# A nanobody against a cupin domain-containing protein

The surface covered by this nanobody lay mostly near the N-terminus of its target, a cupin domain-containing protein from the Terrabacteria group. It comprised a short helix, two strand segments and neighbouring loops, with charged side chains set among hydrophobic ones. All structures and outcomes described here were computed, not measured.

Target sequence: MKIDFDAIPEERLEHFKDGEGCLVAKRYIDDSVTILNGYLEKGSSIGMHGHIGSTETVYVFKGVGKMICDGVEEPMTAGSVSYCPEGHTHSLVNTGDEPLYFMGVVPKVNGN

Starting nanobody: EVQLVESGGGLVQAGGSLRLSCVASGITLSKYGLAWYRQPPGNERDWVATIWDGGTEYADSVKGRFTVSRDNAKNTLYLQMNSLEPEDTATYYCWDYYHQIWGQGTLVTVSS

In silico complex, binder last:
Amino acid sequence: MKIDFDAIPEERLEHFKDGEGCLVAKRYIDDSVTILNGYLEKGSSIGMHGHIGSTETVYVFKGVGKMICDGVEEPMTAGSVSYCPEGHTHSLVNTGDEPLYFMGVVPKVNGN
Amino acid sequence: EVQLVESGGGLVQAGGSLRLSCVASGITLSKYGLAWYRQPPGNERDWVATIWDGGTEYADSVKGRFTVSRDNAKNTLYLQMNSLEPEDTATYYCWDYYHQIWGQGTLVTVSS
């Protein structure tokens, strides 16, 4: 099925997961998956958090940032993909001067 | 026939409280994700709060004053609004992330 993000209302998620600044996002949520399309404003981050009963894949399509994966920093630019397996932690940080645009996919995993 | 209906709005003095309800008919409210939005006069709809399987999220402007909750047996989403301020004046809408439908809105007016 196609998800029409143009029809999904925008959310301003300030200090998301105890991060800095603002995440501006549109989310689709069902019993199997959350799919997020959005951006981090300049100076913003999604705070460090873990995935229990789920995983997360992040695709960056514009901007400059980093993913902190279990305390290890990895650069994120256009075309970068970061995968957070179940039981691990991560934080997405905008390190650039422009918004960091990304899509996040958070499927639930069996055994949850 | 499928609809979300908000109620509980009205005129209240600053510092007061209201509880909003959103009742679904023709469908079961999504157990996966529900939100409240508000549209102040002459402005766009702003995100207020989300309740989902993993918890609750709030806009910074309402944290500590508003509480989102749900009663699955009554097919109802709630928003408890305390310590109301004139800036909270808006039409309040519920949103179902899965069914991607809006309620009709309920007007809250907070007088100084």
């Amino acid at each position: 099925m196609k998800i029409d993000f143009d029809a999904i209302p925008e959310e301003r998620l300030e200090h998301f997961k105890d991060g800095e600044g603002c995440l501006v996002a549109k989310r689709y949520i069902d019993d199997s998956v959350t799919i997020l399309n959005g951006y981090l404003e300049k100076g913003s981050s999604i705070g460090m958090h873990g995935h229990i009963g789920s995983t997360e894949t992040v695709y960056v399509f514009k901007g400059v940032g980093k993913m902190i994966c279990d305390g290890v920093e990895e650069p994120m630019t256009a075309g970068s993909v970061s995968y957070c397996p179940e039981g691990h932690t991560h934080s997405l940080v905008n390190t650039g001067d422009e918004p960091l645009y990304f899509m996040g996919v958070v499927p639930k995993v069996n055994g949850n | 026939e499928v609809q979300l209906v908000e109620s509980g709005g009205g005129l209240v003095q600053a510092g007061g409280s209201l509880r909003l309800s959103c009742v679904a008919s023709g469908i079961t409210l999504s157990k996966y994700g529900l939100a409240w939005y508000r549209q102040p006069p002459g402005n766009e709809r702003d995100w207020v709060a989300t309740i989902w399987d993993g918890g609750t999220e709030y806009a910074d402007s309402v944290k500590g004053r508003f509480t989102v909750s749900r009663d699955n047996a009554k097919n109802t989403l709630y928003l408890q609004m305390n310590s109301l301020e004139p800036e909270d004046t808006a039409t309040y809408y519920c949103w179902d992330y899965y069914h991607q439908i809006w309620g009709q809105g309920t007007l809250v007016t907070v007088s100084s």

Residues are numbered sequentially along each chain, not by an antibody scheme, and mutations always refer to the binder.

At the start, the binder's framework residues Y37, W47 and W102 lay along target residues P9 to L13. In CDR2, T50 hydrogen-bonded to the target's E11, while D53 and E57 formed salt bridges with its K108 and R27. CDR1 and CDR3 supplied several aromatic contacts.

## Step 1: D53T+Y98F

Per the model, D53T+Y98F probably lowered affinity sharply relative to the starting design. Threonine removed the charge that paired with the target's K108, and phenylalanine removed the hydroxyl from a CDR3 ring resting on the target's D30. No reliable pose emerged, so the two effects could not be separated.

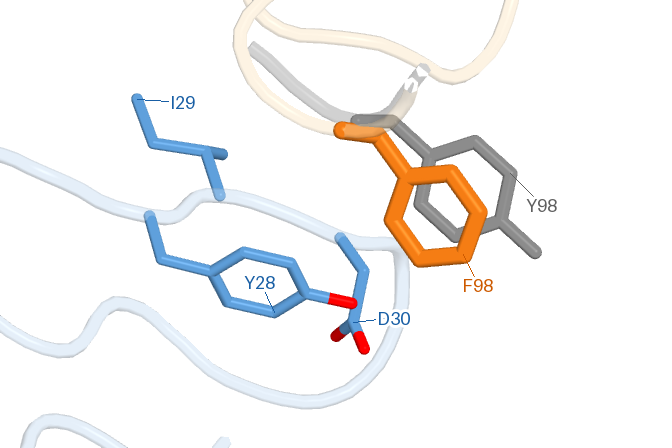
Y98F laid onto the earlier pose near target Y28, I29 and D30, with the old side chain gray, the new one orange and target residues blue. Throughout, dashed lines are the polar contacts of just the one model drawn; some don't hold up in repeat predictions, and the text doesn't count them.

## Step 2: G33F+Y97F

The G33F+Y97F mutant looked like a large step backward in the prediction. CDR1's G33 had only grazed the target's I29, while CDR3's Y97 had lain against E11, R27 and I29 and hydrogen-bonded to E11. Added bulk or the lost hydroxyl might have been responsible, but the pose was too uncertain to tell.

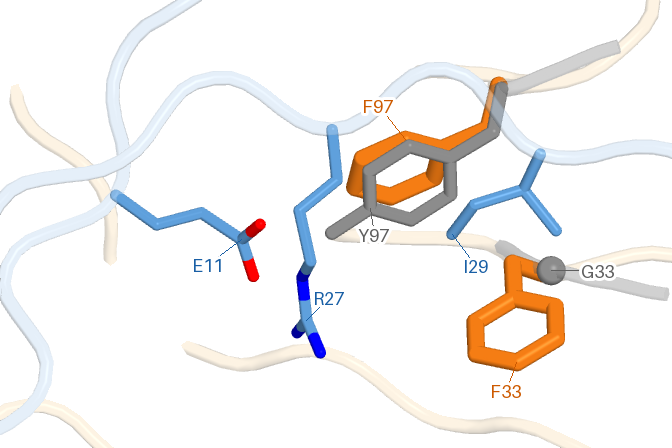
Y97F and G33F with target E11, R27 and I29.

## Step 3: E57I+Y97L

From what the model said, E57I+Y97L likely diminished binding greatly. Isoleucine could not keep the salt bridge to the target's R27, nor leucine the hydrogen bond to its E11. Two polar contacts thus gave way to hydrocarbon beside charged residues, a plausible cost, although no dependable complex was obtained.

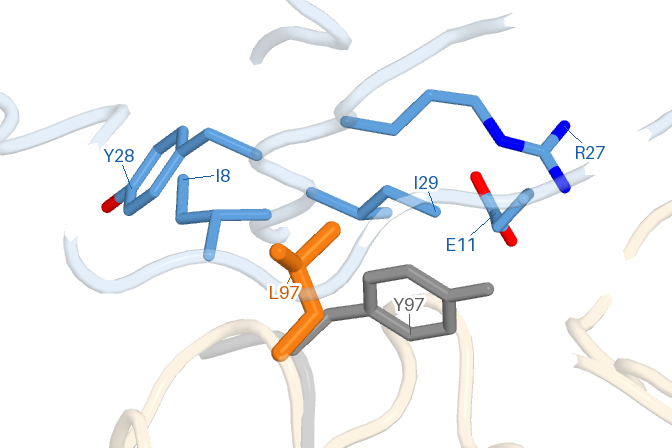
Y97L laid onto the earlier pose among target I8, E11, R27, Y28 and I29.

## Step 4: Y97G+Q100R

Put simply, Y97G+Q100R was predicted to make the binder hold far less tightly. Glycine deleted the ring at 97, and arginine placed a charge where CDR3's Q100 had touched the target's hydrophobic I8. The model could not place the variant with confidence, and the starting design remained the best so far.

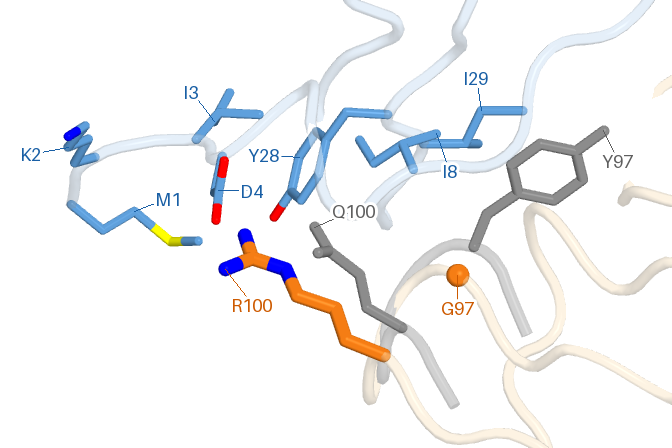
Q100R and Y97G with target residues including D4, I8, Y28 and I29.

## Step 5: W52Y+Q100Y

When W52Y+Q100Y was compared with the best design so far, its predicted binding was judged better. CDR2's W52 had made no steady contact, whereas Y52 lay against the target's I29. Q100 had reached only I8, but Y100 spread across the target's D4, A7, I8 and Y28. A broad ring seemed to suit this largely hydrophobic patch, though either mutation could have supplied the gain. Both were carried forward.

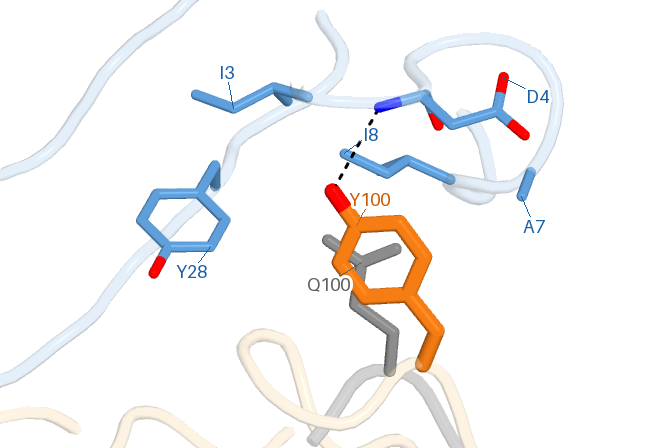
Q100Y with target I3, D4, A7, I8 and Y28.

## Step 6: D53E+W95I

For D53E+W95I, the model expected binding to fall steeply. Glutamate kept the charge facing the target's K108 but lengthened the side chain. Isoleucine replaced the CDR3 tryptophan covering the target's I8 and P9. Proline stacks well against aromatic rings, so that loss may have mattered, but no trustworthy pose was available to check.

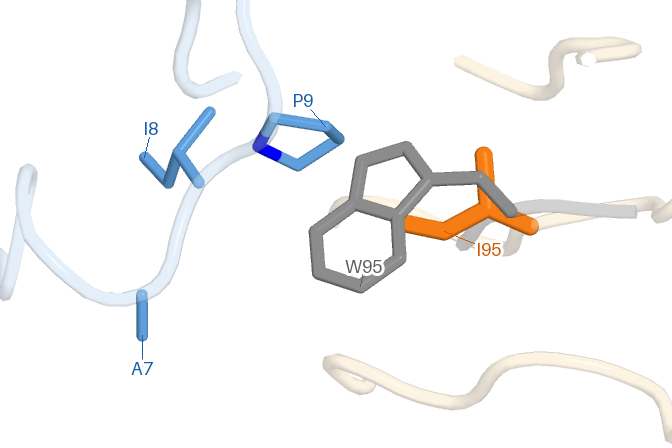
W95I laid onto the earlier pose beside target A7, I8 and P9.

## Step 7: Y52G+Y100W

Per the model, Y52G+Y100W probably lowered affinity. Glycine gave up the contact with the target's I29. W100 still covered the target's A7, I8 and Y28, and exchanged D4 for I3. The patch therefore had room for a larger ring, and the emptied position 52 was a plausible, unproven source of the decline.

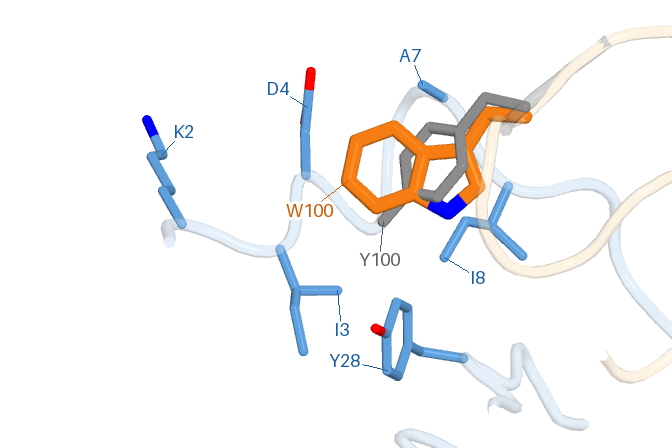
Y100W with target residues including I3, D4, A7, I8 and Y28.

## Step 8: G33Y+Y98S

In the prediction, the G33Y+Y98S mutant looked like a wash. Y33 reached the target's I29, D30 and D31, while S98 kept Y28 but lost D30. In the framework, W47 gained a hydrogen bond to the target's E11 and left R12, and Y37 lost its bonds to the backbone of P9 and E10. Gains and losses apparently cancelled, and neither mutation was kept. The result also argued against bulk at 33 as the sole explanation for step 2.

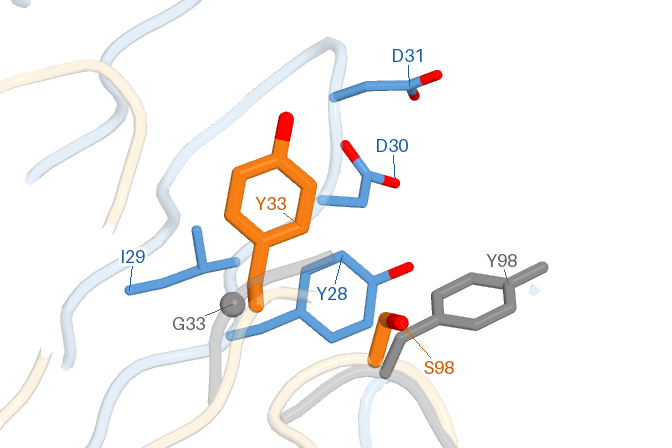
Y98S and G33Y with target Y28, I29, D30 and D31.

## Step 9: Y97G+H99N

From what the model said, Y97G+H99N likely enhanced binding greatly. G97 surrendered all of the tyrosine's contacts and merely brushed the target's Y28, while neither histidine nor asparagine at CDR3 position 99 made steady contact.

The gains appeared elsewhere. The binder's G33 formed a backbone-to-backbone hydrogen bond with the target's I29, W47 bonded to E11, and E57 settled against L13. These apparently outweighed further losses, between the binder's D60, Y98 and Y100 and the target's H15, D30 and Y28, respectively.

Removing the ring may have let the backbones approach, although H99N could also have reshaped the loop. Y97G had fared badly in step 4, with tryptophan at 52, histidine at 99 and arginine at 100, so its surroundings evidently mattered. Both mutations joined the best design so far.

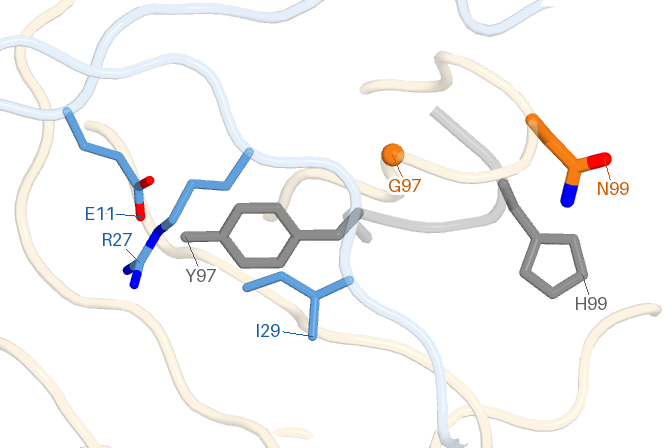
Y97G and H99N with target E11, R27 and I29.

## Step 10: K31L+Y100F

Put simply, K31L+Y100F was expected to loosen binding considerably. In CDR1, L31 kept the backbone hydrogen bond to the target's D31 but put a hydrophobic side chain against that acid. F100 still covered the target's D4, A7 and I8, yet lacked the hydroxyl through which Y100 now bonded to the D4 backbone. The binder's W95 also lost the target's I8, and Y98 traded M1 for D30. The missing hydroxyl was a reasonable suspect, though not isolated.

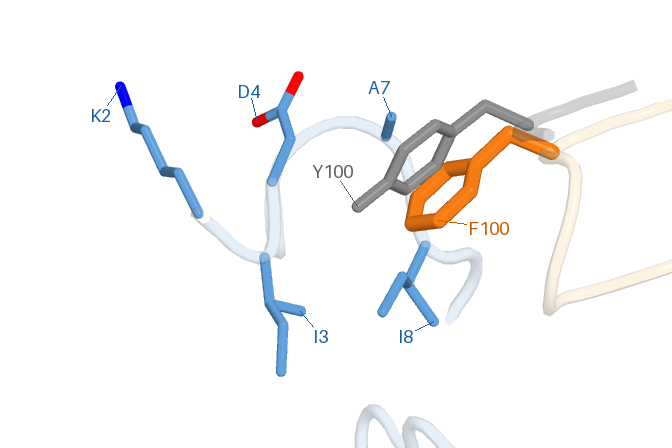
Y100F with target K2, I3, D4, A7 and I8.

## Step 11: T50V+Y100I

Against the best design so far, the predicted binding of T50V+Y100I was judged far worse. Valine matched threonine's shape but could not hydrogen-bond to the target's E11, and isoleucine offered the helix patch neither ring nor hydroxyl. No credible pose showed which loss counted more.

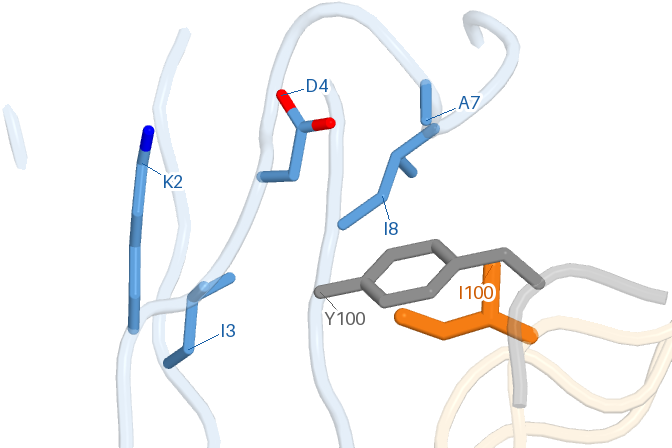
Y100I laid onto the earlier pose near target K2, I3, D4, A7 and I8.

## Step 12: Y98M+Y100V

For Y98M+Y100V, the model expected a severe drop in binding. Y98 had rested on the target's M1 and Y28. Flexible methionine and short valine together stripped two flat faces from CDR3, perhaps leaving too little to cover this region. The complex could not be modelled reliably.

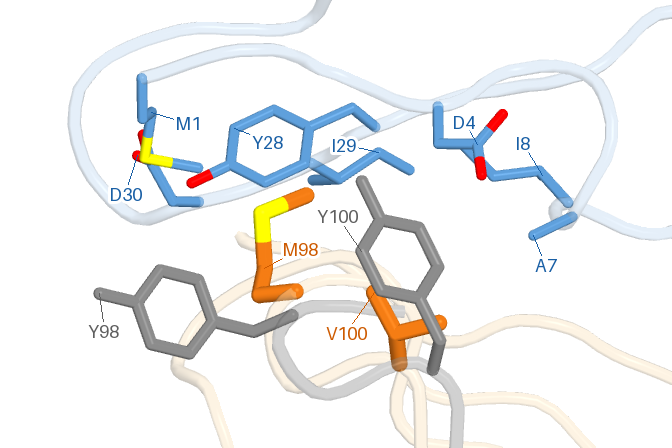
Y100V and Y98M laid onto the earlier pose near target residues including M1, D4, A7, I8 and Y28.

## Step 13: K31R+Y52A

Per the model, K31R+Y52A probably reduced affinity. R31 gained a salt bridge to the target's D31, but the backbone hydrogen bond there disappeared. A52 still touched the target's I29, with a much smaller side chain. Elsewhere, the binder's W95 gained the target's A7 and E57 lost F16. The new charge pair apparently did not repay the losses.

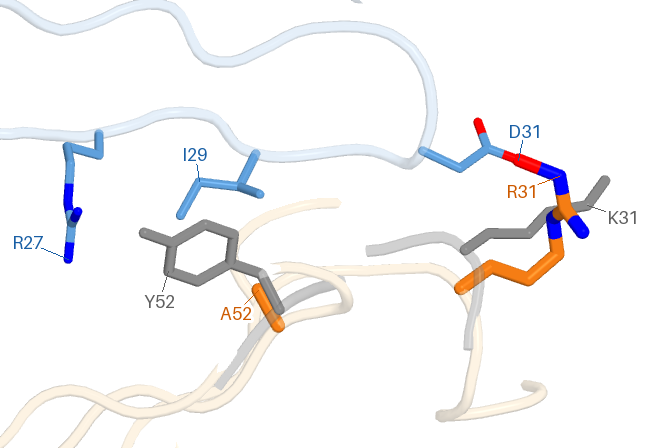
K31R and Y52A with target R27, I29 and D31.

## Step 14: Y98L+Y100M

The Y98L+Y100M mutant looked like a major setback in the model. L98 only skimmed the target's Y28 and D30, and M100 retained I8 alone. Although the binder's Y32 gained contacts with the target's I29 and D31, both CDR1 backbone hydrogen bonds vanished, and E57 came near the like-charged target E11. This suggested that the CDR3 tyrosines helped seat the other loops.

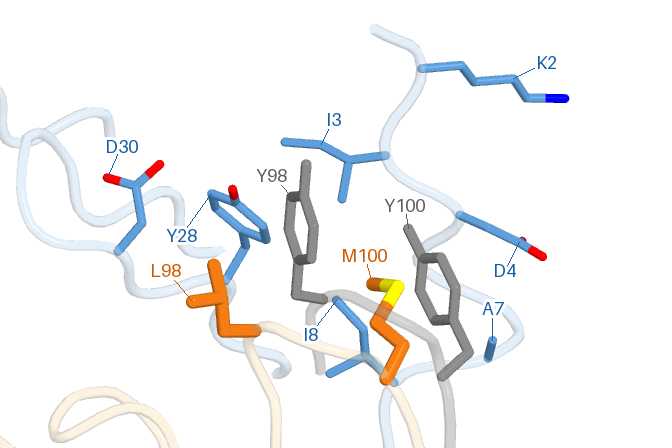
Y100M and Y98L with target residues including D4, A7, I8, Y28 and D30.

## Step 15: Y52F+Y100A

From what the model said, Y52F+Y100A likely weakened binding drastically. Phenylalanine preserved a ring for the target's I29, whereas alanine removed nearly everything that had covered D4, A7 and I8. The larger change seemed the likelier cause, but the pose was unresolved.

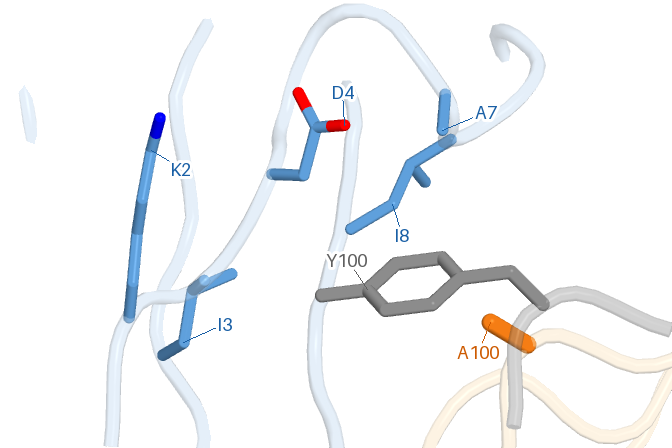
Y100A laid onto the earlier pose beside target K2, I3, D4, A7 and I8.

## Step 16: W95D+Y100T

Put simply, W95D+Y100T left a binder predicted to grip much less tightly. Aspartate brought a charge to the site facing the target's nonpolar I8 and P9, and threonine was probably too short to replace tyrosine's reach to D4. Both rings on I8 were gone, and the model found no convincing arrangement.

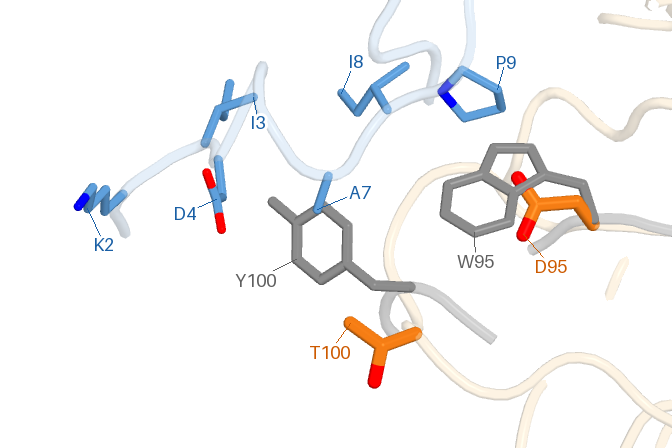
Y100T and W95D laid onto the earlier pose near target residues including D4, A7, I8 and P9.

## Step 17: G33E+G97A

The G33E+G97A variant was compared with the best design so far, and its computed binding was judged much poorer. The binder adopted a different pose. E33 formed a salt bridge with the target's R27 in place of the backbone bond to I29, and A97 lightly touched R27 and I29. Side chains at these glycine positions may have obstructed the earlier close fit.

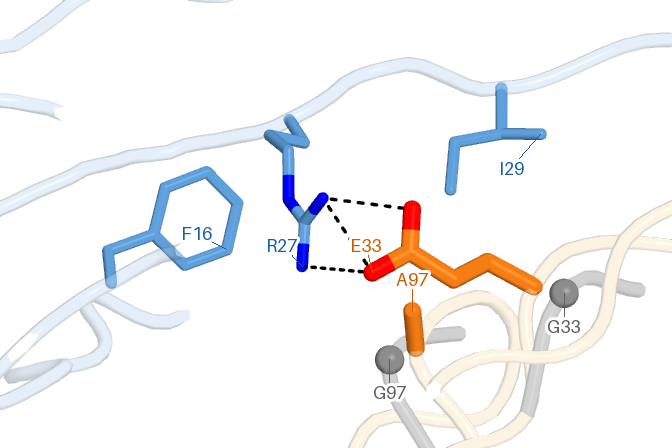
G33E and G97A with target F16, R27 and I29, the old binder laid onto the new pose.

## Step 18: Y52G+Y100K

For Y52G+Y100K, the model expected binding to fall a long way. Glycine again removed the side chain on the target's I29. Lysine might in principle have paired with the target's D4, but offered no ring for A7 and I8, and the pose was uncertain. Since Y52G had cost less alongside W100 in step 7, lysine seemed a poor fit, though the parent designs differed.

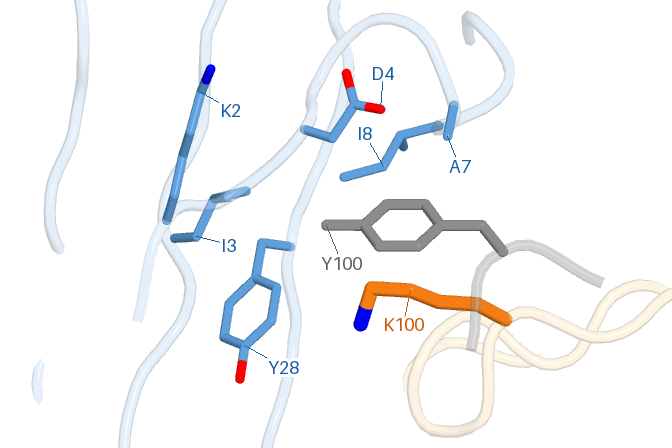
Y100K with target residues including D4, A7, I8 and Y28.

## The final design and what the target wants

The best design overall came from step 9 and carried W52Y+Y97G+H99N+Q100Y. It had a confidently modelled interface and was predicted to bind far better than the start.

Final nanobody: EVQLVESGGGLVQAGGSLRLSCVASGITLSKYGLAWYRQPPGNERDWVATIYDGGTEYADSVKGRFTVSRDNAKNTLYLQMNSLEPEDTATYYCWDGYNYIWGQGTLVTVSS

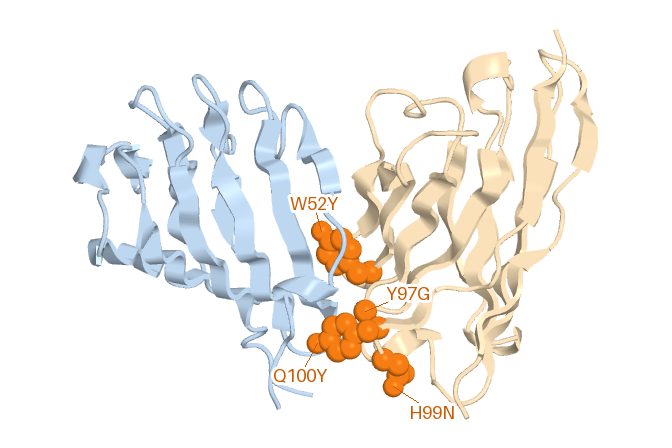
The final complex, with the target pale blue, the binder pale orange and side chains that differ from the start as orange spheres.

The predictions favored aromatic cover for the target's N-terminal region: Y100 on D4, A7 and I8, with a hydrogen bond to the D4 backbone; W95 on I8 and P9; and Y98 on M1 and Y28. Framework residues Y37, W47 and W102 continued that cover along the target's P9 to L13.

At the target's I29 and D31, they favored close backbone pairing with the binder's G33 and K31, supported by tyrosine at 52 and by glycine at 97 accompanied by asparagine at 99. The target's charged residues kept complementary partners: hydrogen-bond donors T50 and W47 for E11, and acidic E57 and D53 for R27 and K108.

The predictions disfavored replacing Y100, especially with small, aliphatic or charged residues, as well as shrinking W95 or Y52, filling both glycine positions, and trading backbone hydrogen bonds for new salt bridges. Because every mutation was tested as part of a pair, these preferences remain inferences about individual positions.